Interviewer: The target is bacterial dCTP deaminase: MSILTRDEILNEIRQGNIKIEPFALEQVGPASVDLHLSNEFRIFKNIRRVVEIRENANYEDITEKIKIDDHLILMPGEMVLGITIEKITLSPSICGWLEGRSRFARLGLLVHISTSFMQPGISNKQCLEIINFSPMPIALHPGTAICQFIFQKTLGEAIYEGRFKEQNEDSF

The starting minibinder is: DAERELRRALRALRRAAGPPGARVHFYRPPYDGGRLYAYLQVYRSENADSPEYRRALRELRRALRRFERAQ

Predicted starting complex, target first:
Amino acid sequence: MSILTRDEILNEIRQGNIKIEPFALEQVGPASVDLHLSNEFRIFKNIRRVVEIRENANYEDITEKIKIDDHLILMPGEMVLGITIEKITLSPSICGWLEGRSRFARLGLLVHISTSFMQPGISNKQCLEIINFSPMPIALHPGTAICQFIFQKTLGEAIYEGRFKEQNEDSF
Amino acid sequence: DAERELRRALRALRRAAGPPGARVHFYRPPYDGGRLYAYLQVYRSENADSPEYRRALRELRRALRRFERAQ
């Protein structure tokens, strides 16, 4: 059970086991697919209370949705939630991994904290936990190929039925 | 001063735009002699076509330019 290279990714797309919407061949690298940043984000509220990490914790209570027409300034140490333009649908035999790109990571930009694994059976746009770890303000531009997606065959089949199975810009 | 004028203009834009409207980020680099920079973030607003919104945004951008000159 192996990570899919370019030709195998394209083969699984042709067979309907991977669906990427929208999709262009230019997105496919040697063993990954680049995904693009949308213009929709959640910014964190200026709240001075302790956030409790419990099963009922809800990020929606401490963030607010925004749209932008040009760019989003991210100050040193600031975090926002973003979402990809592409919707990815995975068959029960394929899981995935979301990773940053080294070009941006070397500028101090993170695109996920610890939730890079994507379950078989998802059909969603990818929520990004975007953090500026650099000492400089940075600008995020919608349309940037900000992250990449890696595909892997599972041994056996499974289907994710959790909260984010069909996440999109309206529900995140 | 120029900072107070900028903050007042920001509040006017927020009133015209509705939440969240806009933010101004203030940044003082540790190695730039203490100079204070201001970065304007404008969010999409349903009121962007109103004369009140357009006026408030023009005044905010003007206040930003005055702030930058005063630094």

Designer: Every structure and binding outcome here is computed, not measured.

Interviewer: The first trial is H25D+Y27W, on the binder's first strand. His25 rests against the target's Ile73 and Met75. Tyr27 meets its Met75, Pro76 and Pro137 and hydrogen-bonds to Pro135's backbone. Is affinity predicted to rise or fall?

Designer: It is predicted to rise, making this the baseline. Trp27 gives up the hydrogen bond but adds the target's Met136, while Asp25 keeps only Met75. The larger ring probably suits this nonpolar patch, though neither substitution is tested alone.

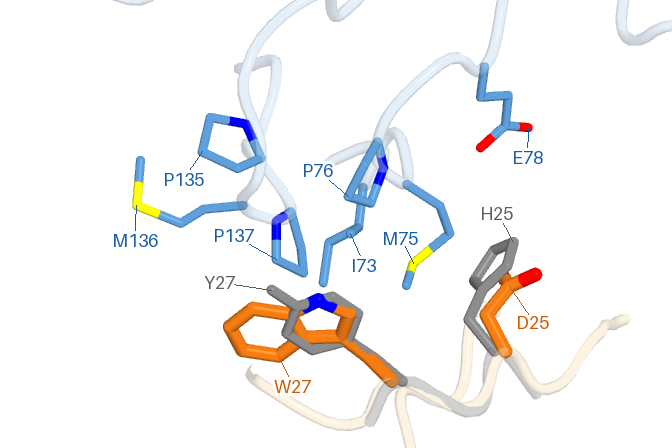
H25D+Y27W near the target's Met75, Pro76, Met136 and Pro137, with old side chains gray, new ones orange and target residues blue. In every panel, a dashed line is a polar contact in that particular model; the discussion ignores those that don't recur across predictions.

Interviewer: Next is Q41N+N47K. Gln41, on the second strand, touches the target's Ile73 and hydrogen-bonds to its backbone. Loop residue Asn47 has no stable contact. Does this sacrifice predicted strength?

Designer: No, predicted strength improves, and both carry forward. Asn41 keeps those interactions and adds the target's Leu72, while Lys47 stays unengaged. The shorter amide may fit more snugly against the target's strand.

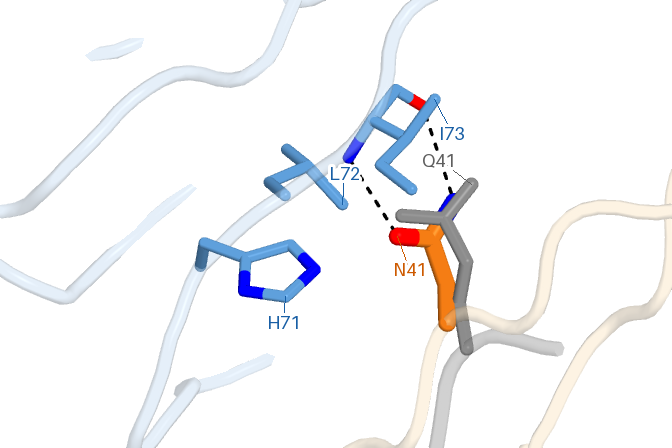
Q41N beside the target's His71, Leu72 and Ile73.

Interviewer: R23L+N41I replaces that asparagine and first-strand Arg23, which forms a salt bridge with the target's Glu78. Should binding hold, grow or weaken?

Designer: It is expected to weaken sharply. No reliable pose emerges, so the new contacts are unknown. Neither replacement side chain can form a salt bridge or hydrogen bond, which may be why.

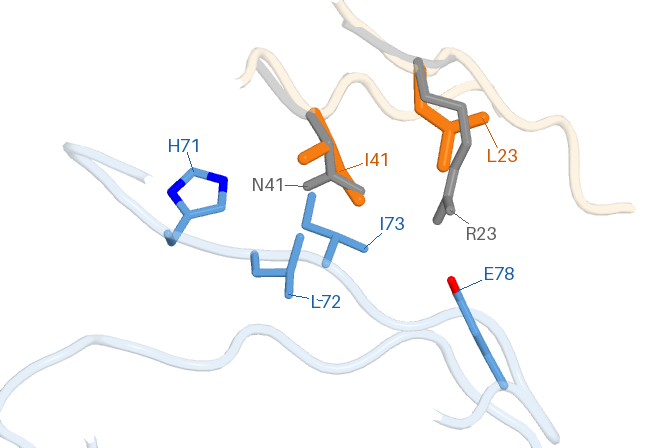
R23L+N41I laid onto the earlier design's pose, near the target's Leu72, Ile73 and Glu78.

Interviewer: N41Q+R44E restores glutamine and changes loop residue Arg44, which lies against the target's Lys67, pairs backbones with it and forms a salt bridge with Asp69. Is affinity gained or lost?

Designer: Much is lost, by prediction. Glu44 keeps the Lys67 contacts but loses Asp69, and Gln41 loses the target's Leu72. An acid might seem a good partner for lysine, but the neighboring aspartate probably repels it.

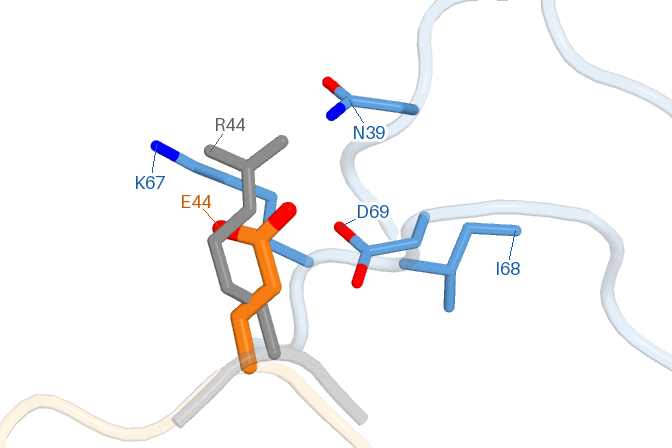
R44E beside the target's Lys67, Ile68 and Asp69.

Interviewer: In D25V+W27I, Asp25 starts against the target's Met75, near the like-charged Glu78, and Trp27 covers Met75, Pro76, Met136 and Pro137. Does strength suffer?

Designer: Yes, predicted strength drops greatly. Val25 touches the target's Ile73 and Met75, but Ile27 reaches only Pro137, and the binder's Tyr39 loses Met75 and Pro137. Isoleucine seems too small to replace the broad ring.

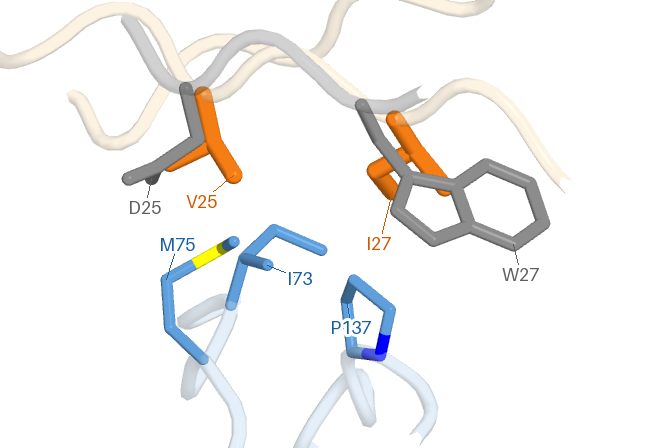
D25V+W27I near the target's Ile73, Met75 and Pro137, with the old binder laid onto the new pose.

Interviewer: W27I+N41S changes the same tryptophan along with Asn41, the partner of the target's Leu72 and Ile73. What is expected for binding?

Designer: A large predicted loss. Ile27 keeps more of the patch this time but misses the target's Met136. Ser41 retains the hydrogen bond without packing against Ile73. Both smaller side chains probably leave the interface looser.

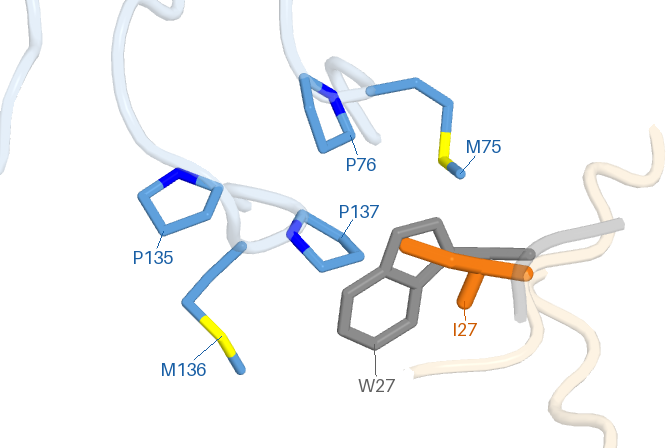
W27I beside the target's Met75, Pro76, Met136 and Pro137.

Interviewer: Y31W+N41V pairs another change at Asn41 with one at Tyr31, a loop residue without lasting target contact. Which way does affinity move?

Designer: Predicted affinity falls. Trp31 reaches the target's Met136, but the binder's Trp27 slips off Pro76. Val41 touches the target's Leu72 and Ile73 without the backbone hydrogen bond, and that loss may outweigh the added contact.

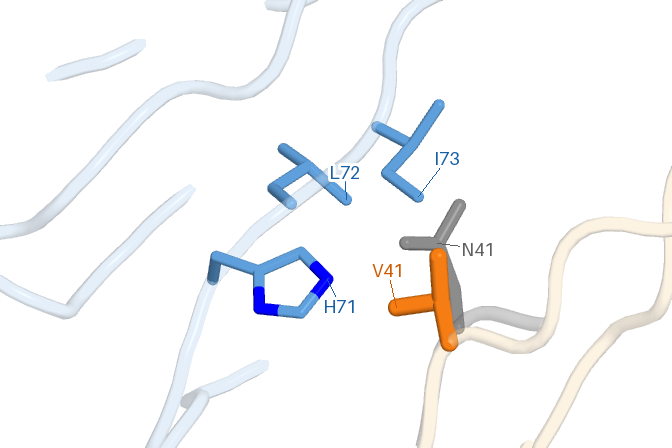
N41V beside the target's His71, Leu72 and Ile73.

Interviewer: In P20F+R44H, loop residue Pro20 starts against the target's Glu64 and Ile66, and Arg44 against its Lys67 and Asp69. Is there a cost in strength?

Designer: Yes, the model predicts one. Phe20 keeps only Glu64. His44 preserves the backbone pairing but replaces the salt bridge with a hydrogen bond to Asp69. Mostly uncharged histidine is probably a poorer partner for that acid.

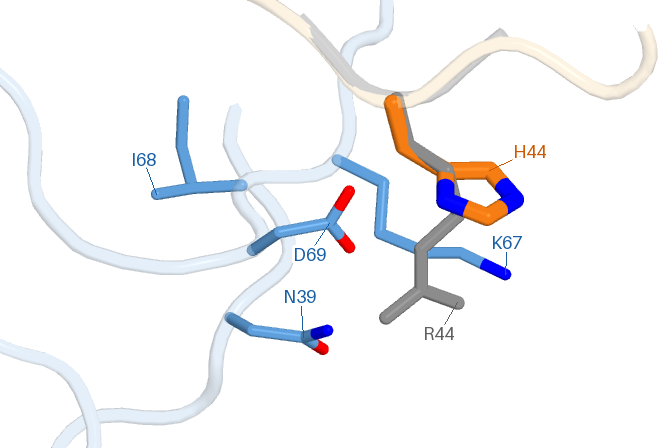
R44H beside the target's Lys67, Ile68 and Asp69.

Interviewer: P20L+S50E changes that proline again, plus Ser50, a loop residue with no regular target contact. Will binding be kept, gained or lost?

Designer: Some predicted binding is lost. Neither Leu20 nor Glu50 holds on to the target. Since phenylalanine also lost the target's Ile66, proline's rigid ring may be what positions this loop.

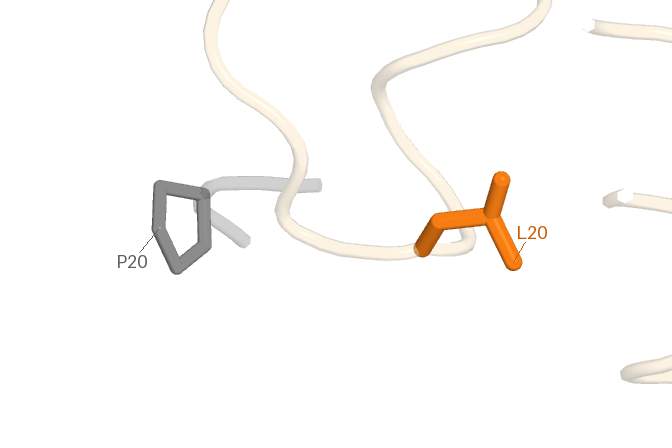
P20L with the old binder laid onto the new pose and no target residue close enough to draw.

Interviewer: L40Y+N41D sits on the second strand, where Leu40 only grazes the target's Ile73 and Asn41 hydrogen-bonds to its backbone. Higher or lower affinity?

Designer: Far lower, as modelled. Tyr40 brushes the target's His71, Asp41 keeps asparagine's contacts, and the binder's Tyr39 loses Met75. The contacts hardly explain so large a drop, though partly burying a charge could be costly.

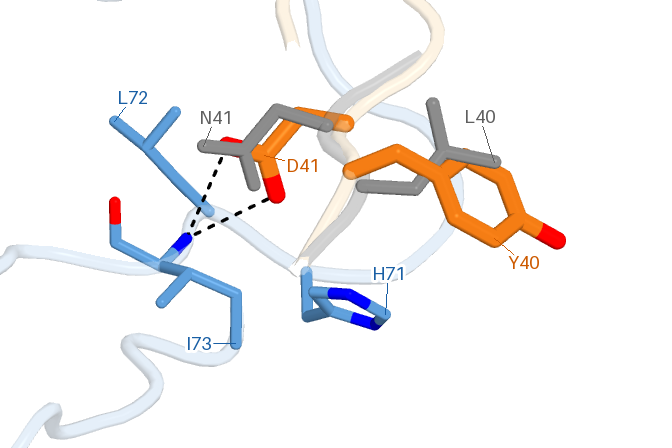
L40Y+N41D beside the target's His71, Leu72 and Ile73.

Interviewer: D25V+W27R returns to the first-strand pair covering the target's Met75 and the proline-rich patch beside it. Does this give up strength?

Designer: Yes, predicted strength declines. Val25 stays on Met75. Arg27 touches the target's Met75 and Pro76 and hydrogen-bonds to Pro135's backbone, but misses Met136 and Pro137. A new salt bridge between the binder's Arg61 and the target's Asp70 apparently cannot offset the lost aromatic surface.

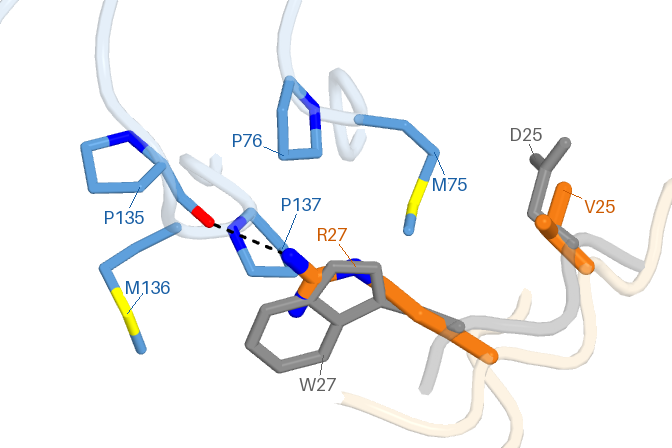
D25V+W27R near the target's Met75, Pro76, Pro135 and Pro137.

Interviewer: E5D+D25F changes Glu5, in the first helix and without steady target contact, and Asp25, against the target's Met75. How should binding respond?

Designer: It is expected to weaken. Asp5 stays unengaged and Phe25 keeps Met75, but the binder's Arg23 loses its salt bridge and Trp27 loses the target's Pro76. The bulky ring may disturb its neighbors.

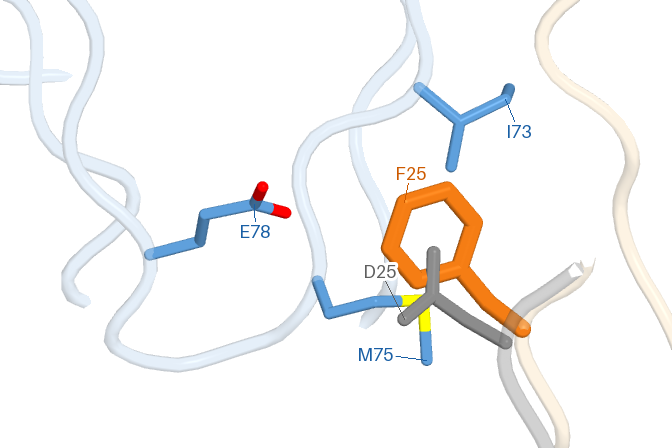
D25F beside the target's Ile73, Met75 and Glu78.

Interviewer: In Y43V+R44T, the binder's loop residue Tyr43 starts against the target's Ile43 and Ile66, and Arg44 bridges to its Asp69. Does affinity go up or down?

Designer: Predicted affinity goes down steeply. Val43 reaches only Ile66. Thr44 hydrogen-bonds to the target's Lys67 and Asp69, but the salt bridge is gone. Reduced nonpolar coverage and lost charge pairing could both contribute.

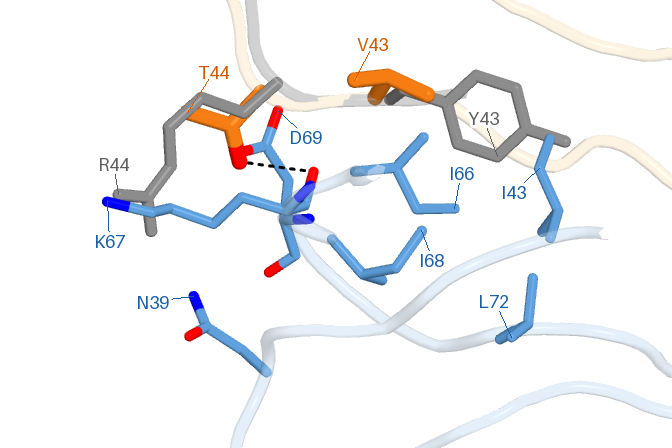
Y43V+R44T near the target's Ile43, Ile66, Lys67 and Asp69.

Interviewer: P29N+Y31F changes first-strand Pro29 and loop residue Tyr31, neither in steady contact with the target. Is strength sacrificed?

Designer: No, predicted strength improves, and this becomes the baseline. Phe31 settles against the target's Pro135 and Met136, while Asn29 just brushes Met136. Dropping the hydroxyl may suit that nonpolar surface, although removing proline could also help the loop approach.

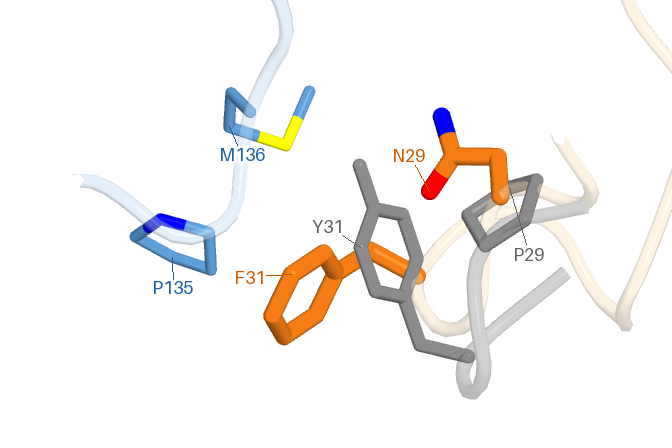
P29N+Y31F beside the target's Pro135 and Met136.

Interviewer: R23Y+N41S alters Arg23, paired with the target's Glu78, and Asn41, against its Leu72 and Ile73. What is the expectation for binding?

Designer: Predicted binding is much weaker. Tyr23 finds no stable partner, and Ser41 again keeps the hydrogen bond but not the Ile73 packing. The binder's Trp27 also loses the target's Pro76. These losses probably outweigh a new hydrogen bond from the binder's Leu40 backbone to the target's His71.

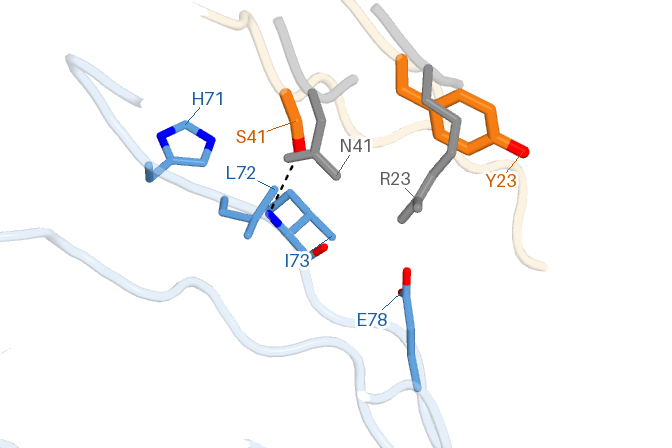
R23Y+N41S near the target's Leu72, Ile73 and Glu78.

Interviewer: R23M+L40K replaces the same arginine and Leu40, which lightly touches the target's His71 and Ile73. Is affinity gained or lost?

Designer: The prediction is a large loss. Met23 makes no lasting contact, and Lys40 merely skims the target's Asp70, His71 and Ile73. Every variant replacing Arg23 fares much worse, suggesting its salt bridge matters, though each carries another substitution.

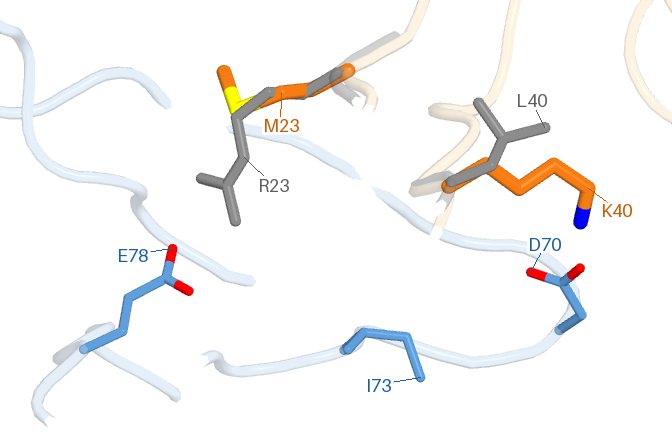
R23M+L40K near the target's Asp70, Ile73 and Glu78.

Interviewer: Which design is best overall?

Designer: The one combining H25D+Y27W, Q41N+N47K and P29N+Y31F. It has a confidently modelled interface and is predicted to bind far better than the start: DAERELRRALRALRRAAGPPGARVDFWRNPFDGGRLYAYLNVYRSEKADSPEYRRALRELRRALRRFERAQ

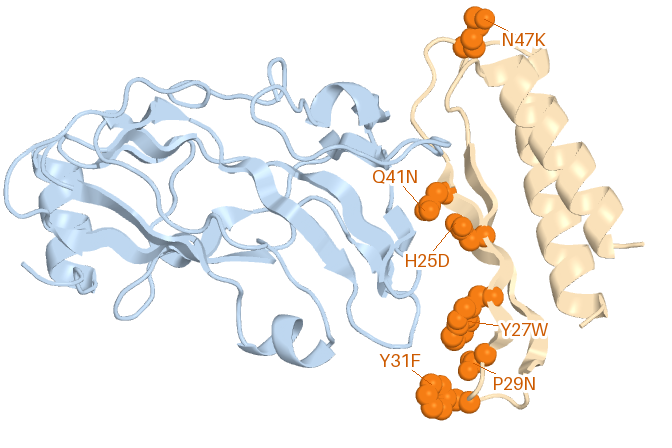
The final complex, with the target pale blue, the binder pale orange and side chains differing from the start as orange spheres.

Interviewer: What does this target want from a binder?

Designer: The predictions favor aromatic coverage of the target's methionine and proline patch, supplied by the binder's Trp27, Phe31 and Tyr39. They favor a short, neutral amide at binder position 41, touching the target's Leu72 and Ile73 while hydrogen-bonding to the backbone. The binder's Pro20 and Tyr43 cover the target's Ile66, and its Arg23 and Arg44 pair with the target's Glu78 and Asp69, respectively.

Because substitutions come in pairs, individual credit remains an inference. Still, the predictions argue against removing either arginine, replacing Pro20 or Asn41, putting nonaromatic residues at binder positions 27 or 43, or adding bulk at 25.